# Side-chain choices in a minibinder for a carboxymuconolactone decarboxylase family protein

The target is a carboxymuconolactone decarboxylase family protein from Alphaproteobacteria. Its site combines helical surfaces with loops from near both ends of the chain.

Target sequence: MTELYSKAAATNRERIAKLERLTGLPDTLDARQQALHDRIASGPRGRVAGPLALWLHSPELCERAQALGEHLRFNNVLPKALSEMTILIVSAHHRCDYEWHVHAQIAEREGLPADTIAAVKAGRKPDGLPEDADALYDFATGLLRDNAVSDAAYRGVAEHFGTAGVVELAALIGYYQIGAHTLNAVEFRIPGAPSPFGRYDGTG

Starting binder, a helical protein of 78 residues: QSEEEYEETFEEFGKDIFDENGEPFDLEDEEDLEILGEKFLMYLKQYFPPALKDPEKLEKLFPLFLKAYEKAQERKRQ

Predicted starting complex, target first:
Amino acid sequence: MTELYSKAAATNRERIAKLERLTGLPDTLDARQQALHDRIASGPRGRVAGPLALWLHSPELCERAQALGEHLRFNNVLPKALSEMTILIVSAHHRCDYEWHVHAQIAEREGLPADTIAAVKAGRKPDGLPEDADALYDFATGLLRDNAVSDAAYRGVAEHFGTAGVVELAALIGYYQIGAHTLNAVEFRIPGAPSPFGRYDGTG
Amino acid sequence: QSEEEYEETFEEFGKDIFDENGEPFDLEDEEDLEILGEKFLMYLKQYFPPALKDPEKLEKLFPLFLKAYEKAQERKRQ
């Protein structure tokens, strides 16, 4: 075990060292980065993961993106299952492995049906959505695909969630596009799970 | 970072790691250990990059991960 482990570890370290793009946290944290890291880790997120690990390379960006994300994830006026469905719609649109992987698990725990999750992954509108989820789906895909929201989808979202819900839904869609672009730009990997869209399998 | 903090983090990382057949990796199998080692080293690069530059720390952390992996897999069976 010891010799085989040492040989395997040396080989894998060499392969990982040849990766050219950002992979995660900075190798060293300066005082500003360390303070921000510790504040995020002690908050409701519990750790600095995914796009936050990447954004920490720009602490000014990270601080502002973290604050917005904390609101959108934990204090949003939208029902949690529908917030997660929105994130999955964005993730599937951009074929973002990390965002899909994390949020599909959360959506399942929040009660989003498996066939709904599967339809969203495939880019298809799920069958049998309740009126609020139906309007939300059309609102999100309208913005992502057409850069426009139909009158019916707008009214449905406003009726169920108010004008605050309209604004926060639009912001949630935009926020997770920032995350997806960041993660896709560096080919961010998921070593603890398969790549949901087959884009960034393995460790390089 | 305490050993207890590493253990909790590594359990979360390892809880859903399965082979291509959906089975837990076998810690007595050299090929399975190599696969787990690769996944663990990439995880460290993402979230604990100084550890990759410290062979003594790597030798301490990998057994902790394997212990956490076994614990995570036992919990899933319960």

All structures and binding effects here are computed by a predictive model, and none is measured at the bench. Each design mutates the incumbent, the best binder so far, and is compared with it.

## 1. E30->N

What does E30->N, in binder helix 2, do?

Predicted affinity falls sharply. E30 rests against target L4, while the asparagine variant cannot be placed reliably on the target. The side chain is shorter and neutral, but so modest a contact hardly explains the size of the loss.

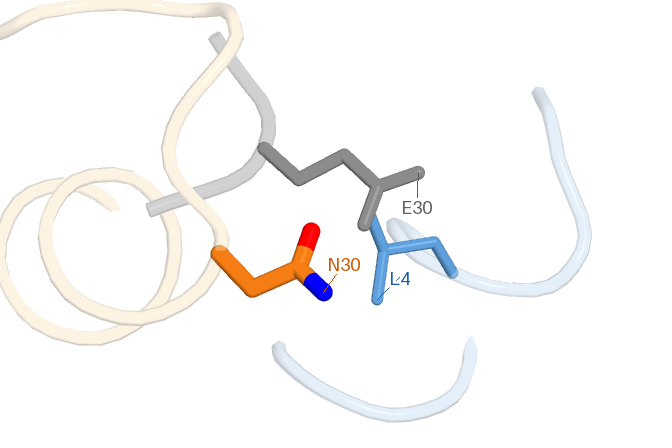
E30->N near target L4, with the old side chain gray, the new one orange and target residues blue. These views use one predicted model apiece and draw its polar contacts as dashes; only those that persist from model to model count as bonds in the text.

## 2. K39->F

How does K39->F, further along helix 2, fare?

It ranks far lower. K39 lies against target P191 and hydrogen-bonds to its backbone, and the variant has no dependable pose. A phenylalanine side chain cannot donate that bond, which may be the problem.

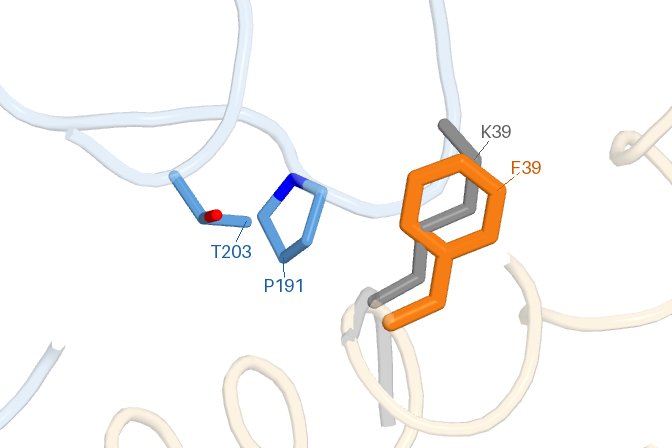
K39->F, laid onto the incumbent's pose, beside target P191 and T203.

## 3. F13->L and Q46->M

What follows from F13->L in helix 1 with Q46->M in helix 2?

The calculation strongly disfavors the pair and finds no convincing complex. In the incumbent, F13 touches target P191 and G192. Q46 sits against target F188 and P191, hydrogen-bonds to the R189 backbone, and pairs backbone to backbone with L25. Leucine gives up a ring and methionine a polar amide, and either loss could matter.

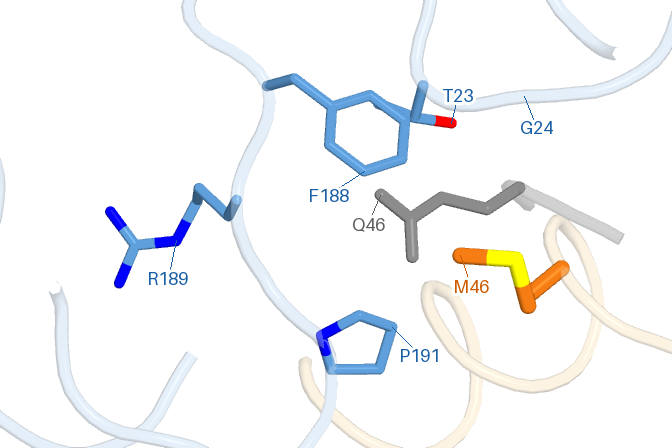
Q46->M among target T23, F188, R189 and P191.

## 4. I17->N

Does I17->N, in the loop after helix 1, change the ranking?

The design is predicted to bind much worse. I17 covers target G192, whereas the variant's placement is uncertain. Glycine leaves the backbone exposed, and a nonpolar side chain plausibly covers it better than an amide.

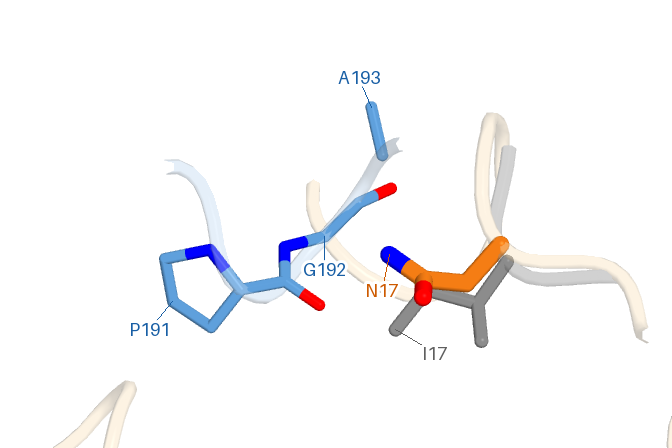
I17->N, overlaid on the incumbent's pose, near target P191, G192 and A193.

## 5. Q46->N

What happens with Q46->N?

Predicted affinity drops steeply, and no reliable pose emerges. Asparagine keeps the amide but is a carbon shorter, so it may fail to reach the target's R189 backbone while fitting against F188 and P191.

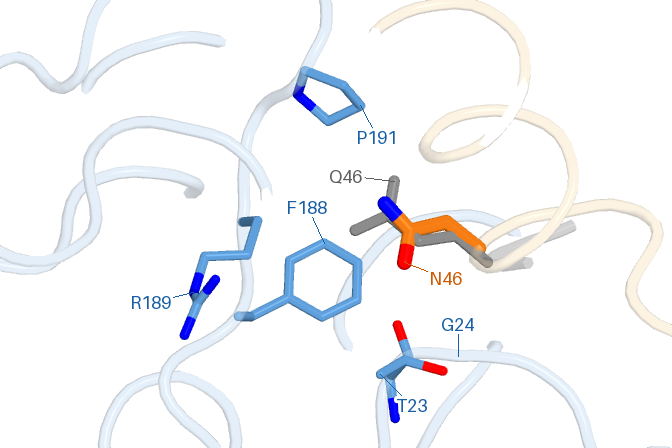
Q46->N, set onto the incumbent's pose, with target F188, R189 and P191.

## 6. F13->L and E30->G

How do F13->L and E30->G perform together?

They rank far lower, so the starting binder remains the incumbent. The mutations remove the ring beside target P191 and G192 and the side chain beside L4, leaving the binding mode unresolved. Glycine may also loosen helix 2, but neither mutation is tested alone.

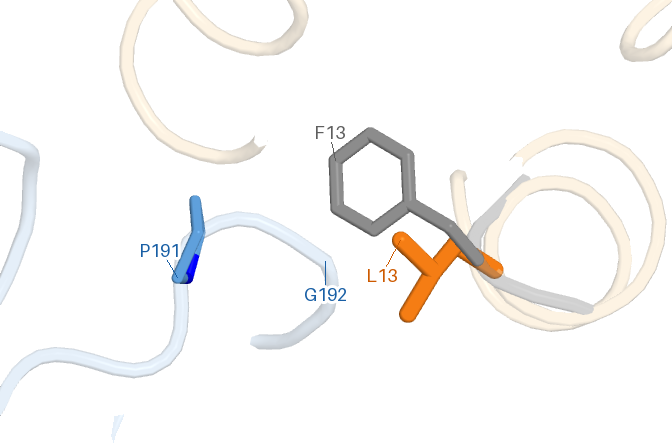
F13->L, laid onto the incumbent's pose, beside target P191 and G192.

## 7. G37->E

What does G37->E do in helix 2?

It is predicted to bind better and becomes the incumbent. G37 only grazes target N12. E37 lies against target A8 and A9 and hydrogen-bonds to N12 and the A9 backbone, while binder L41 loses touch with A9. Glutamate probably fills space that glycine leaves empty, and may also steady the helix.

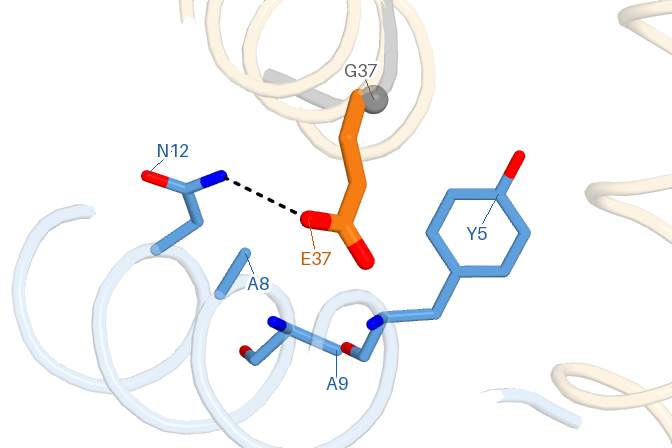
G37->E facing target Y5, A8, A9 and N12.

## 8. E34->D

Does shortening a helix 2 side chain with E34->D matter?

The ranking is essentially unchanged, and the incumbent keeps E34. Contact with target A8 gives way to hydrogen bonds with N12, while binder L58 parts from target R13. These gains and losses may cancel.

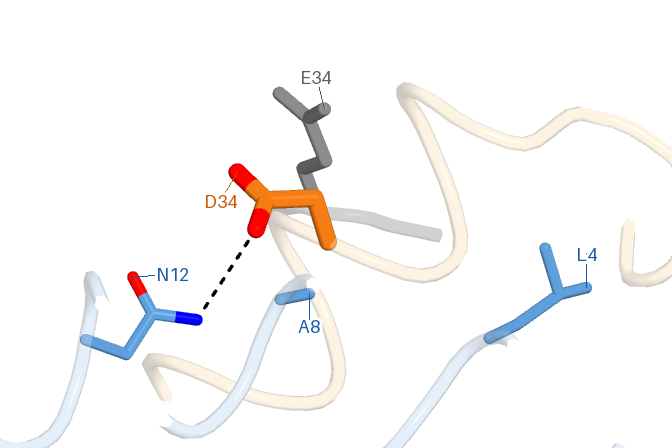
E34->D near target L4, A8 and N12.

## 9. D16->F

How does D16->F in helix 1 compare?

The calculation favors it, and it is carried forward. D16 merely brushes target Q105 and the G192 to P194 loop, whereas F16 settles against H101, Q105 and I190. A large ring likely buries this surface better than a small acid.

Binder F13 also shifts from target P191 and G192 to Y98 and I190, and binder E12 meets target R47. Binder E37 loses its hydrogen bond to target N12.

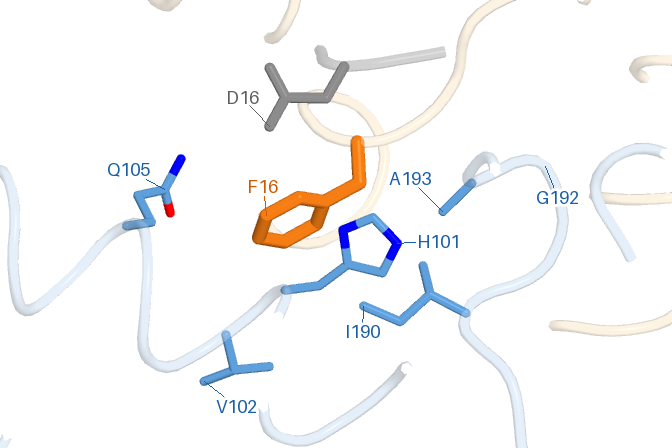
D16->F with target H101, V102, Q105 and I190.

## 10. P55->D and L58->I

What comes of P55->D with L58->I, both in helix 4?

Predicted affinity rises, and both mutations join the incumbent. P55 scarcely reaches target Y5 and R13, but D55 forms a salt bridge with R13. I58 keeps leucine's contact with R13 and trades a backbone hydrogen bond to Y5 for packing against it. Elsewhere, binder Q46 gains a hydrogen bond to the target's T23 backbone, and binder Y43 leaves target I190. Charge pairing is a plausible cause, though the mutations' contributions cannot be separated.

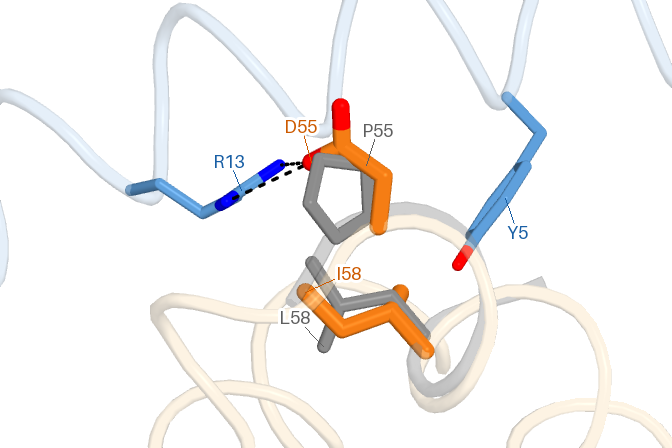
P55->D and L58->I beside target Y5 and R13.

## 11. K45->Y and D55->K

Where does K45->Y in helix 2, combined with D55->K, rank?

It ranks far below the incumbent, with no trustworthy pose. K45 lies along target I16 and T23 and forms a salt bridge with D27, while D55 pairs with target R13. Tyrosine removes the first charge and lysine reverses the second, so either or both may be responsible.

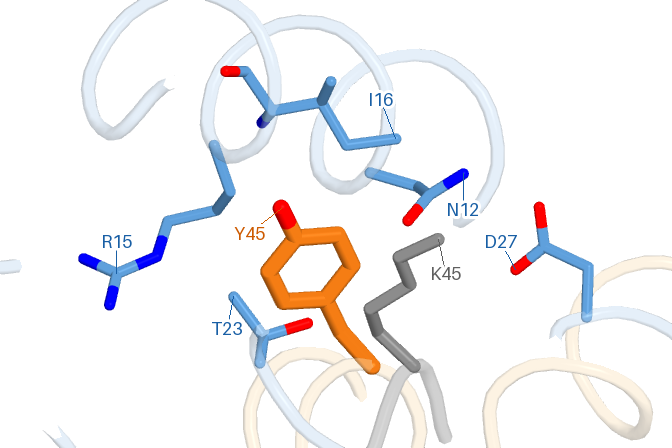
K45->Y near target I16, T23 and D27.

## 12. M42->E

What is the effect of M42->E in helix 2?

The design is predicted to bind far worse. M42 nestles among target I16, L19 and P191. E42 still touches I16 and P191 and adds a salt bridge to target R15, but loses L19. Placing a charge in this nonpolar patch probably costs more than the bridge returns.

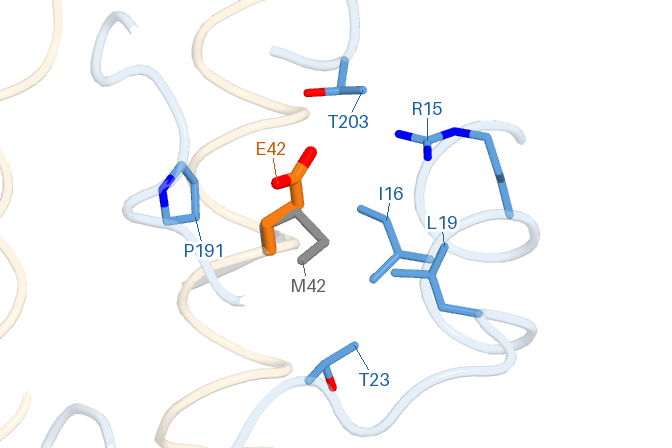
M42->E among target R15, I16, L19 and P191.

## 13. D55->E

How does lengthening an acid with D55->E turn out?

It ranks lower, so D55 stays. The salt bridge to target R13 disappears, and E55 only skims R13 and S6. Among other shifts, binder L41 loses target R13 and binder M42 loses target I16. With charge unchanged, aspartate's shorter reach appears to fit better.

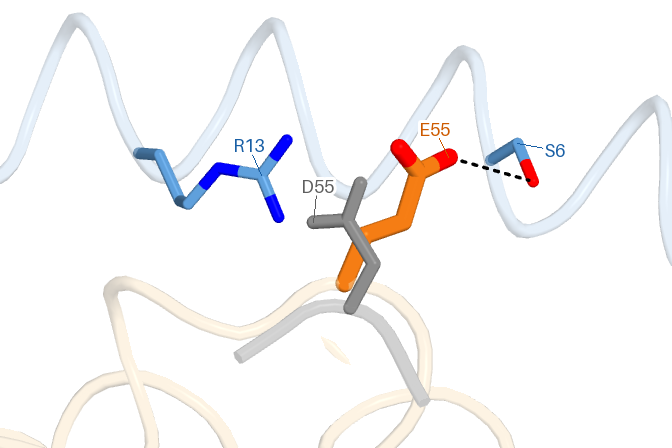
D55->E beside target S6 and R13.

## 14. Y47->M and L52->Q

What about Y47->M in helix 2 with L52->Q in helix 3?

The pair is heavily disfavored by the calculation, which cannot position it with confidence. Y47 rests on target A49 and hydrogen-bonds to the G50 backbone, while L52 makes a backbone hydrogen bond with target R13. Methionine lacks tyrosine's ring and hydroxyl, a plausible cost, but glutamine could also disturb helix 3.

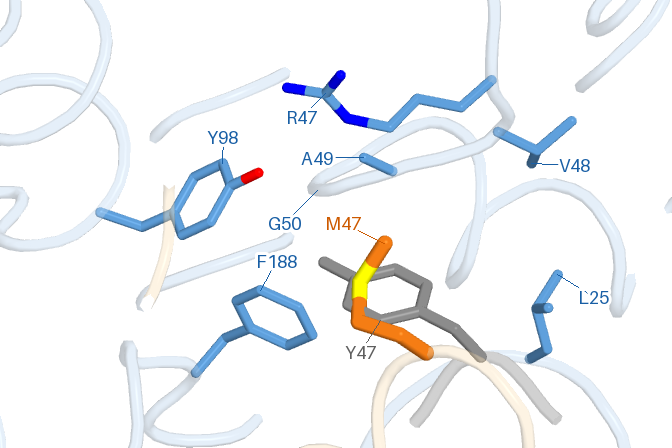
Y47->M near target R47, V48, A49 and G50.

## 15. K39->Y and Y47->E

How do K39->Y and Y47->E fare together?

Predicted affinity falls a long way. Y39 preserves lysine's packing against target P191 and G192, but lacks the hydrogen bond that K39 now makes to the G204 backbone. Binder E47 exchanges tyrosine's contacts with target A49 and G50 for a salt bridge to target R47, and helix 1 loses contacts as well. The new bridge seems not to repay these losses, although neither mutation is isolated.

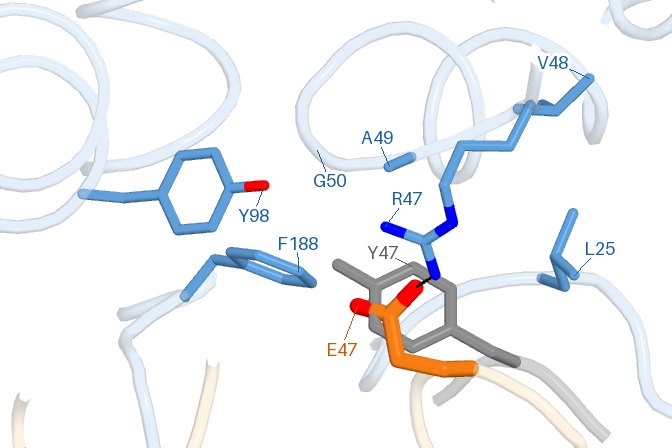
Binder Y47->E with target R47, A49, G50 and Y98.

## The final design and what the target wants

The best design carries G37->E, D16->F, P55->D and L58->I. It ranks far above the start, and its interface is predicted with confidence.

Final sequence: QSEEEYEETFEEFGKFIFDENGEPFDLEDEEDLEILEEKFLMYLKQYFPPALKDDEKIEKLFPLFLKAYEKAQERKRQ

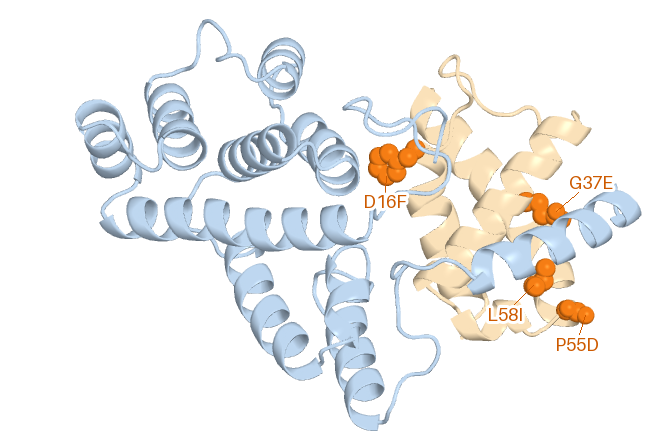
The whole final complex, with the target pale blue, the binder pale orange and side chains that differ from the start as orange spheres.

Binder helix 2 carries the center of the modelled interface. The predictions favor nonpolar M42 against target I16, L19 and P191, the long amide of Q46 reaching target backbone, and K39 as a hydrogen-bond donor. They also prefer glutamate to glycine at binder position 37. Keeping K45 opposite target D27 and Y47 beside target A49 and G50 looks sensible, though that evidence comes from paired mutations.

On the flanks, the predictions favor aromatic F16 against target H101, Q105 and I190, and nonpolar I17 over target G192. In helix 4 they favor the short acid D55 together with nonpolar I58, beside target R13 and Y5. They also support retaining binder E30, for unclear reasons, and less directly F13.

The changes to avoid, by these calculations, are a charge in the nonpolar patch, a different length in a well-placed polar side chain, and the loss of hydrogen bonds to the target's backbone. A new salt bridge does not guarantee better predicted binding when it displaces existing contacts.